# Nanobody variants against an ACT domain-containing protein

The target was an ACT domain-containing protein from a Gemmatimonadales bacterium.

Target sequence: MHAQYTVTALTEKENSSFLRLISAMGRHRIAIESYACSTSRSGATYKHVLTVRARPEGMRRAVKQIGGYVGVLGICYRGLEENANSEKAG

Starting nanobody (both chains are numbered sequentially): EVQLVESGGGLVQPGGSLRLSCAASGRTISDYIMAWFRQAPGQEREFVAGISRGDGLTLYADSVRGRFTNSRDNSKNTLYLQMNSLRAEDTAVYYCAAYRSEWYGVFKNPKAYNYWGQGTLVTVSS

The two are predicted to dock like this:
């Protein structure tokens, strides 16, 4: 069963952080619905905000893998209302 | 609201083990993202291990992965850090930190946490 999540990751500013993040999502069969990246207020880090669809265990495993990367300063996620994922009009 | 008290620090030889406890009161810890930080003299607080609210997903600093185990016992309202294969470089004051969150995850930045214990000293020395 898939659910929709918002994921926020804070990383050091380096080009490989984007690729590693996306690769981890693919490895855990997480479908990315949206992605935005911005420089943090300090200017020293990237803030990555994603909306994704994933099985709950896949989401948990991806967060564990991504959170363990050098250069990832934090990662968190929150489920969205599950009815919103399945009830959209065309 | 939540109050945190660390214990279990002490003097240990290299290669030895210690188990730190962070006893919480005032609130149950299941709704909190929690972490251990450490601070050696003249250095900033360094992330050691964190644990997500709820299901116990844990993250570790590279320097301690494989040697330290972070765990939560909700029935005792206590966070534990089992430290094995201790090295001189692990000498520091260890702090327990907490942040009440509706999100799951771990923060490695000490500024993310607004509740802190007083610390417990770990000395690894021959």
């Amino acid at each position: 069963m898939h659910a929709q999540y918002t994921v926020t990751a804070l990383t050091e500013k380096e080009n490989s952080s984007f690729l590693r993040l996306i690769s981890a999502m693919g490895r855990h069969r997480i479908a990315i619905e949206s992605y935005a990246c911005s420089t943090s207020r300090s200017g020293a880090t990237y803030k990555h905000v994603l909306t994704v669809r994933a099985r709950p265990e896949g989401m948990r495993r991806a967060v564990k893998q991504i959170g363990g990367y050098v250069g990832v300063l934090g990662i968190c996620y929150r489920g969205l209302e599950e009815n919103a994922n399945s009830e959209k009009a065309g | 609201e939540v109050q945190l008290v660390e214990s279990g620090g002490g003097l240990v030889q290299p290669g030895g083990s210690l188990r730190l406890s962070c006893a919480a009161s005032g609130r149950t810890i299941s709704d909190y993202i929690m972490a251990w930080f450490r601070q050696a003299p003249g250095q900033e607080r360094e992330f050691v291990a964190g644990i997500s609210r709820g299901d116990g997903l844990t993250l570790y600093a590279d320097s301690v992965r494989g040697r330290f185990t972070n765990s939560r016992d909700n029935s005792k309202n206590t966070l534990y850090l089992q430290m094995n294969s201790l090295r001189a470089e692990d000498t520091a004051v260890y702090y327990c930190a907490a942040y009440r969150s509706e999100w799951y995850g771990v923060f490695k930045n000490p500024k993310a946490y607004n509740y802190w214990g007083q610390g417990t000293l770990v000395t690894v020395s021959s």

All structures and outcomes below were predicted computationally, and none has been tested by experiment.

## CDR2 and the target helix

The L57Q swap in the binder's CDR2 ranked lower than the starting sequence. L57 had rested against R60, V63 and K64 on a target helix, whereas the glutamine variant could not be placed reliably on the target. Arginine and lysine have long hydrocarbon stems beneath their charged tips, so this patch probably suited leucine better than a polar amide.

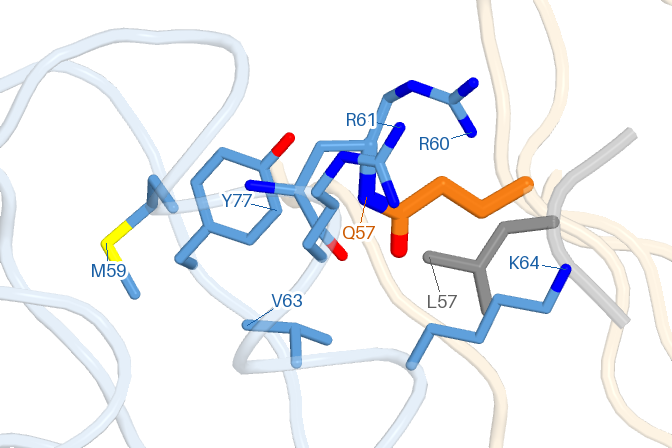
L57Q near target R60, V63 and K64, with the old side chain in gray, the new one in orange and target residues in blue. Only one of the repeated predictions is pictured each time, with dashes for its possible hydrogen bonds; the text goes by what most predictions agree on, which may be fewer bonds.

D55Y, in the same loop, left the ranking essentially unchanged. Binder D55 had formed a salt bridge with target R60, and the tyrosine found no lasting partner. The charge pair therefore appeared dispensable, perhaps because water competes well for such groups. The starting design remained the parent sequence.

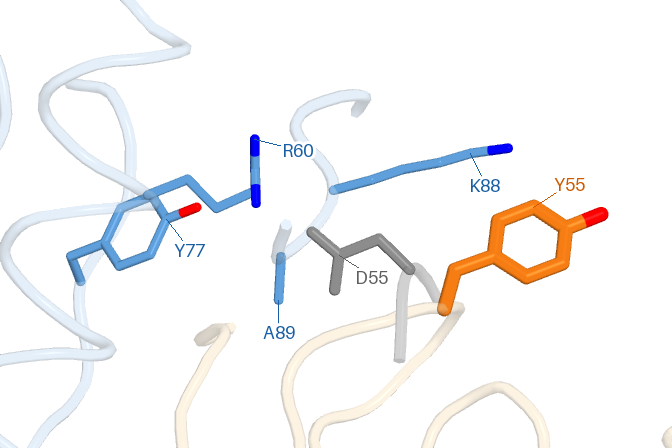
D55Y with target R60 and Y77.

## CDR3 along the target loop and strand

K108V, in CDR3, was predicted to impair binding severely. Binder K108 had hydrogen-bonded to the backbone of target G67 and V72, where the helix gives way to a loop, and had also lain against target L73 and paired with its main chain. With valine, the position of the nanobody became uncertain. A short, nonpolar side chain cannot donate hydrogen bonds to backbone carbonyls, which likely accounted for the loss.

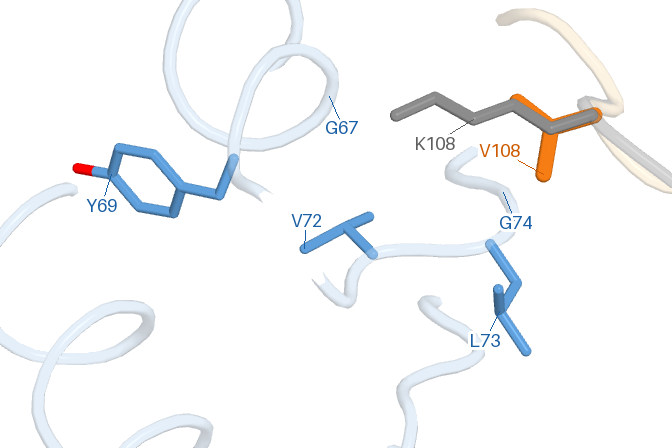
K108V laid onto the parent's pose, with target G67, V72 and L73.

A large predicted loss also followed K108Y, for which no dependable binding mode emerged. Tyrosine offered length and a hydroxyl, but its rigid, neutral ring was presumably a poor substitute for a flexible chain whose charged amine can serve several carbonyls at once.

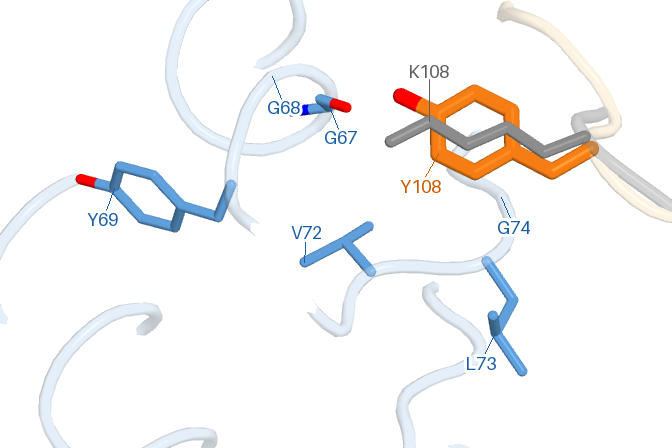
K108Y laid onto the parent's pose, with target G67, Y69, V72 and L73.

The K111E variant ranked higher and became the parent sequence. Neither residue at this CDR3 position held a persistent contact with the target, although nearby binder N109 now settled against target L73. The charge reversal may have adjusted the loop, or complemented a target surface bearing R60, K64 and R78, but no direct contact explained the gain.

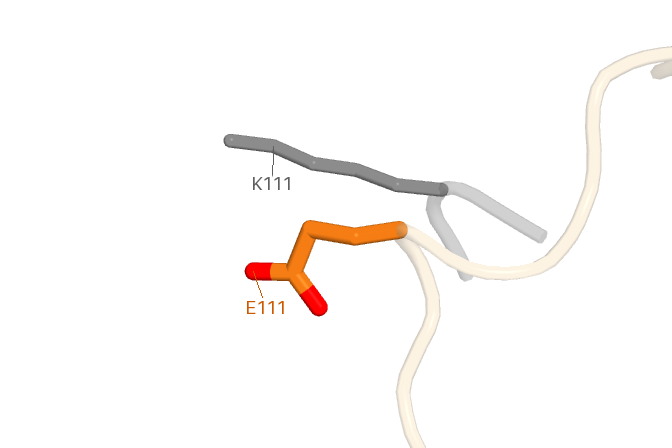
K111E, with no target residue close enough to be drawn.

On this new background, V106S ranked far lower. Binder V106 had made a main-chain hydrogen bond with I75 in the target strand, and the serine variant lacked a well-defined pose. Serine has the same backbone groups, so the cause probably lay in the side chain: a small polar residue is less inclined than valine to form a strand and shields the pairing less well from water.

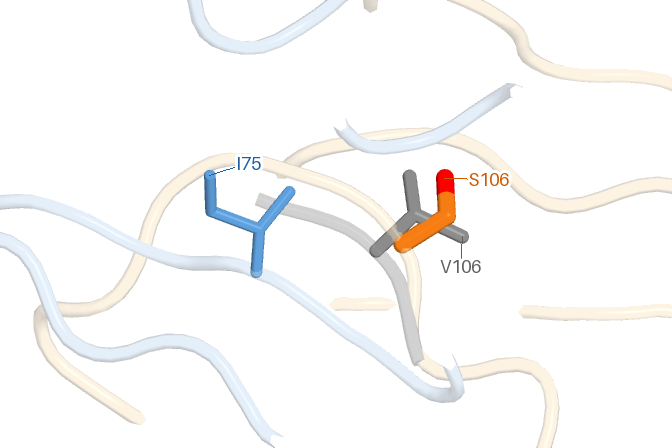
V106S laid onto the parent's pose, with target I75.

K108L was predicted to weaken binding sharply. In the parent sequence, the binder's lysine reached the backbone of target Y69 as well as G67 and V72, whereas the leucine variant could not be positioned with any certainty. Leucine might have imitated the lysine stem lying against target L73, so the result again pointed to the amine as the essential feature.

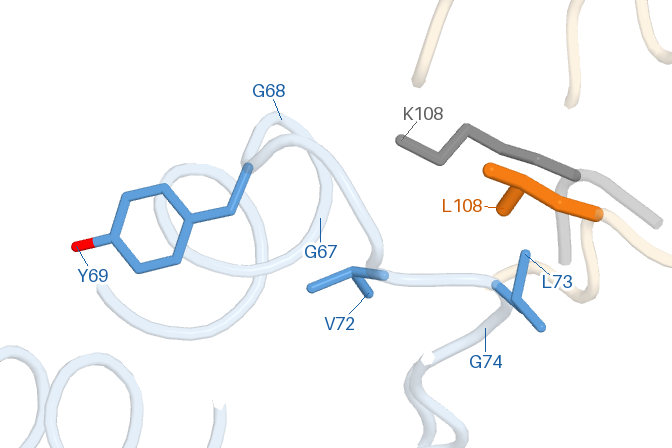
K108L with target G67, Y69, V72 and L73.

F107I brought a large predicted gain and was carried forward with K111E. Binder F107 had covered target G74 and C76. The isoleucine kept only C76, and binder N109 ceased to lean on target L73, so the contacts did not account for the improvement. One possibility was that isoleucine, being branched at its β-carbon, favored the extended shape that CDR3 needed to run alongside the target strand.

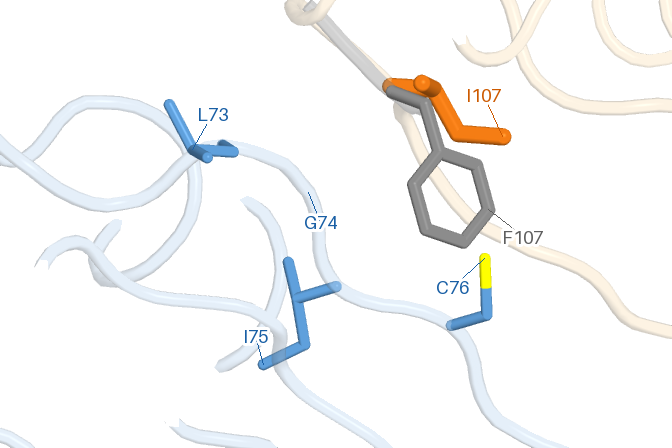
F107I with target G74 and C76.

## Flanking positions in the three CDRs

L57Y ranked below the parent sequence, which now carried K111E+F107I. Binder L57 had been in contact with target R60 and V63, while the tyrosine lay against K64 instead. Taken with the glutamine result, this suggested that the helix surface preferred a compact aliphatic side chain to either a polar amide or a larger, polar-tipped ring.

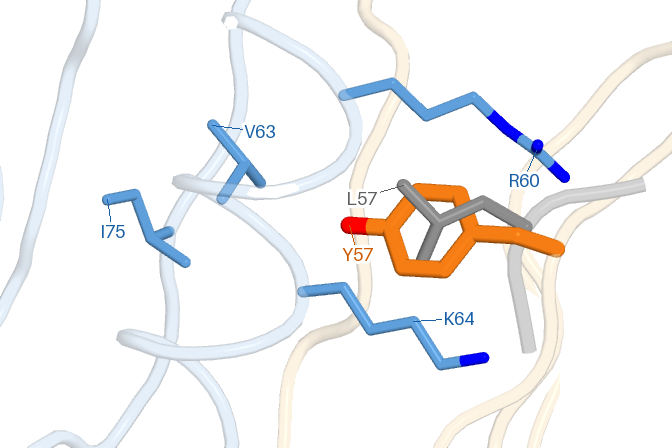
L57Y with target R60, V63 and K64.

The CDR3 swap N109S made no appreciable difference to the ranking and was not kept. Binder N109 had shared a main-chain hydrogen bond with target L73, which the serine only grazed. That bond, at the end of the paired stretch, seemed to contribute little.

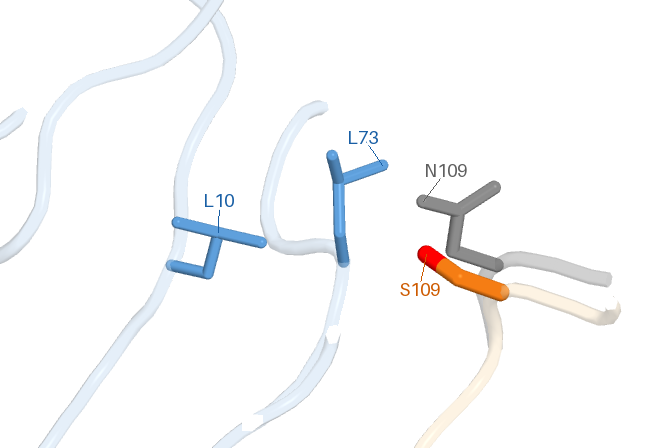
N109S with target L10 and L73.

Predicted binding was about the same with M34S in CDR1, and methionine was retained. Neither residue engaged the target. Elsewhere, binder T58 gained a backbone hydrogen bond to target K64 and binder E102 came to rest on target R78, while binder L57 lost touch with target V63. These rearrangements carried no net benefit.

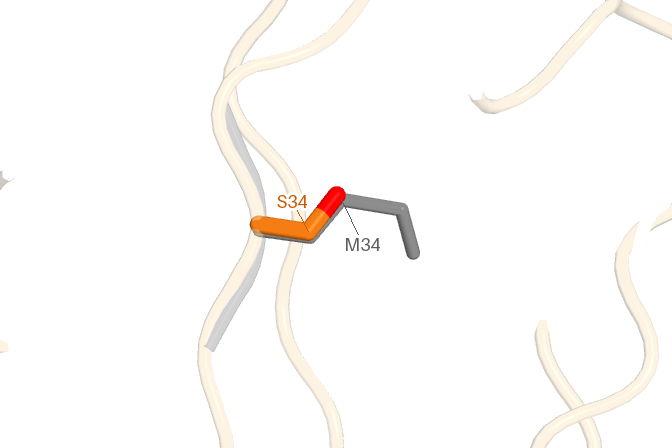
M34S, with no target residue near enough to be shown.

I107V ranked level with the parent sequence, which kept its isoleucine. Binder I107 had sat against target C76, whereas the shorter valine only skimmed L73, G74 and C76. Since both residues are β-branched, the tie was consistent with backbone preference mattering more here than the amount of target surface covered.

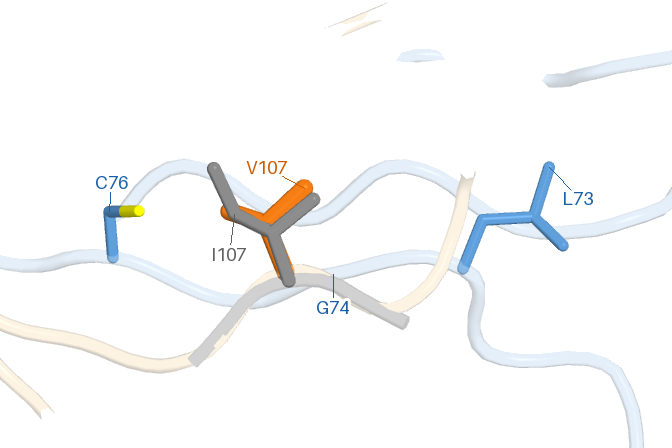
I107V with target L73, G74 and C76.

Neither a gain nor a loss was predicted for T58S in CDR2, and it was set aside. Threonine and serine each made only glancing contact with target K64. The swap preserved the hydroxyl and removed a methyl group that apparently did little at the interface.

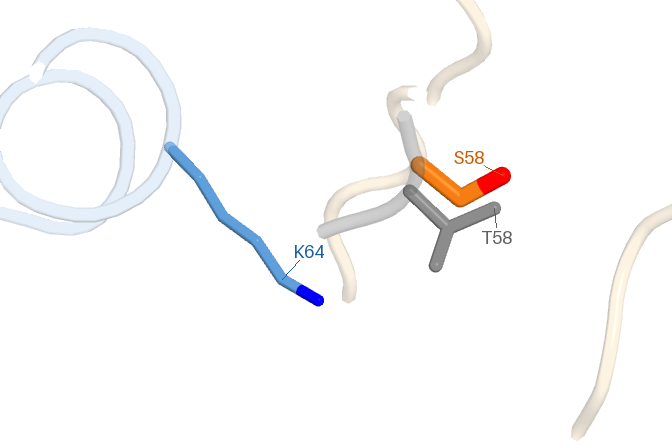
T58S with target K64.

## The CDR3 strand and its surroundings

The K108P variant ranked far below the parent sequence. The binder's lysine had bonded to the backbone of target G67, Y69 and V72 and paired with L73, but with proline no credible complex was obtained. Proline lacks both the side-chain amine and a backbone NH, and its ring restricts the main chain. Because valine, tyrosine and leucine had also brought large losses, the missing amine was the simplest shared explanation.

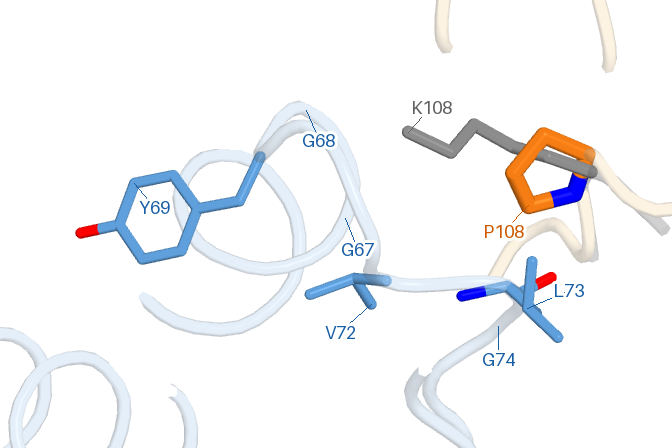
K108P laid onto the parent's pose, with target G67, Y69, V72 and L73.

V106F was predicted to improve binding and joined K111E+F107I in the parent sequence. The phenylalanine preserved valine's main-chain hydrogen bond with target I75 and extended its ring to V63 and K64 on the target helix. Binder T58 also gained a backbone hydrogen bond to target K64, while binder L57 and I107 gave up their contacts with target V63 and C76, respectively. The order of serine, valine and phenylalanine suggested that this position benefited from hydrophobic bulk able to bridge strand and helix.

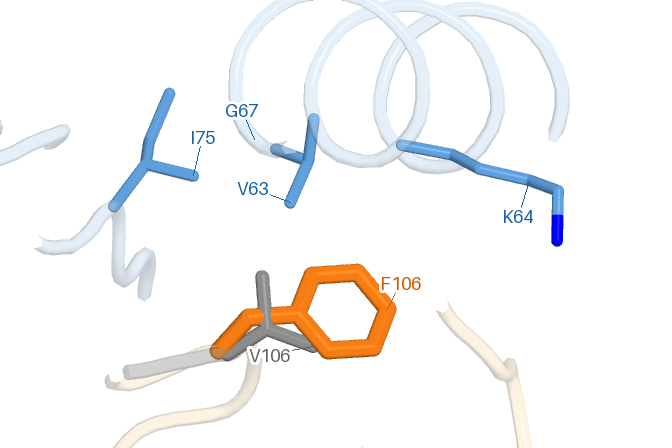
V106F with target V63, K64 and I75.

At the adjacent position, G105F caused a large predicted loss. Binder G105 had sat in light contact with target V63, I75, C76 and Y77, and the phenylalanine variant had no trustworthy placement. The glycine's faint contacts probably reflected a tight space with no room for a ring, although its unusual backbone flexibility may also have been needed.

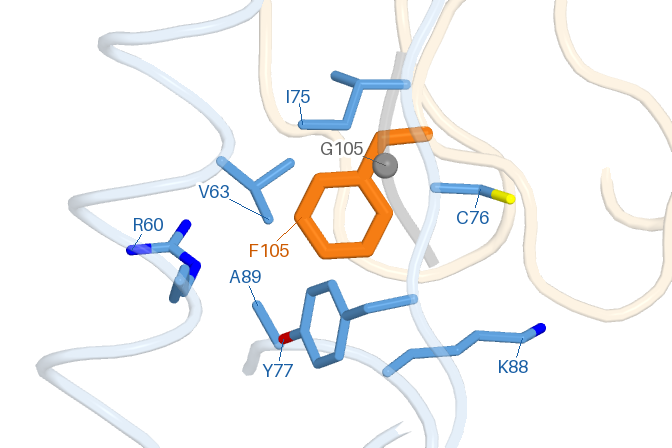
G105F with target V63, I75, C76 and Y77.

N109L left predicted binding much as it was and was not adopted. The main-chain hydrogen bond between binder N109 and target L73 was replaced by a nonpolar contact between the two leucines. With asparagine, serine and leucine all faring alike, this position appeared tolerant of both size and polarity.

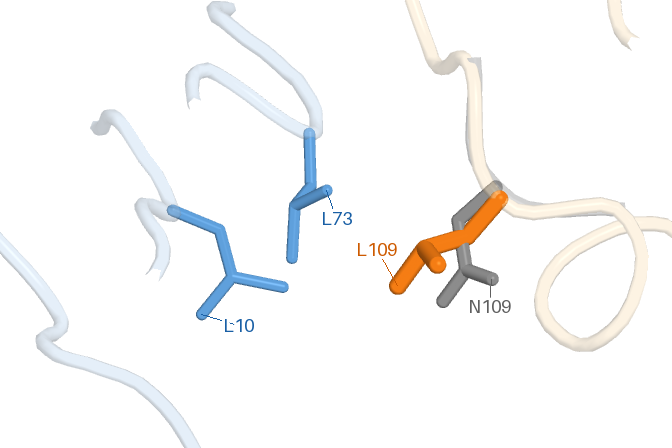
N109L with target L10 and L73.

The charge reversal E102R also ranked about equal to the parent sequence, so glutamate stayed. Binder E102 had lain along target R78 and formed a salt bridge with it. The arginine still lay along R78, now bringing like charges together. As at binder position 55, the salt bridge seemed to add little, and side-by-side contact between the arginines may have offset their repulsion.

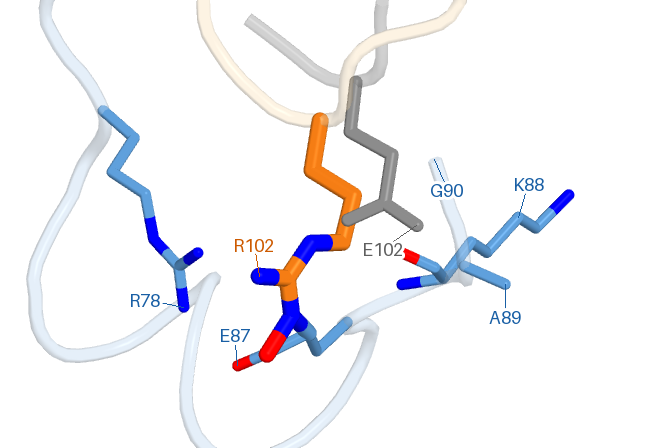
E102R with target R78 and E87.

I33T, in CDR1, ranked lower. Binder I33 had just brushed target C76, and the threonine made no consistent contact, although binder D55 gained a hydrogen bond to target Y77. These small changes did not clearly explain the loss. The isoleucine may have supported the neighboring CDR3 in a way that the smaller, more polar threonine could not.

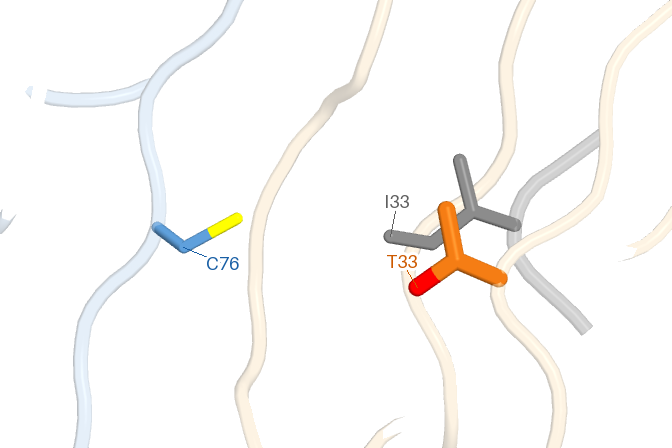
I33T with target C76.

## The resulting interface

The best design carried V106F+F107I+K111E. It ranked far higher than the starting nanobody, and its interface was modelled with confidence.

Final sequence: EVQLVESGGGLVQPGGSLRLSCAASGRTISDYIMAWFRQAPGQEREFVAGISRGDGLTLYADSVRGRFTNSRDNSKNTLYLQMNSLRAEDTAVYYCAAYRSEWYGFIKNPEAYNYWGQGTLVTVSS

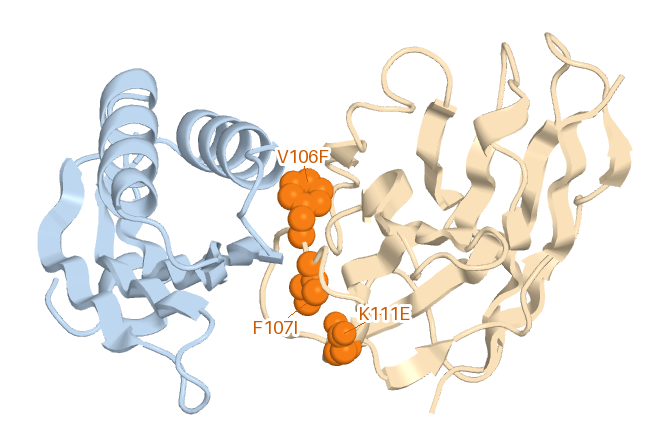
The final complex, with the target in pale blue, the binder in pale orange and side chains that differ from the start as orange spheres.

The predictions favored a binder that ran CDR3 along the edge of the target's sheet, with main-chain hydrogen bonds from binder Y104, F106 and K108 to target Y77, I75 and L73. Binder W103 covered target T6, C76, Y77 and R78, while binder L59 lay against target K64 and G67. Positions 59, 103 and 104 were never varied, so their side-chain needs remained untested.

Within CDR3, the clearest preference was for lysine at 108, reaching the backbone of target G67, Y69 and V72. Next to it, the predictions favored a β-branched aliphatic residue at 107, a large hydrophobic residue at 106 to meet target V63 and K64, and glycine at 105. Leucine at binder position 57 suited the helix best of the residues tried. Glutamate at 111 and isoleucine at 33 were also preferred, probably for indirect reasons.

The swaps to avoid, on these predictions, were those that removed the amine at 108, put a bulky ring at 105, made 106 small and polar, or introduced polar groups at 57 or 33. The salt bridges from binder D55 and E102 could each be given up without an evident predicted cost, and binder positions 34, 58 and 109 tolerated the swaps tried.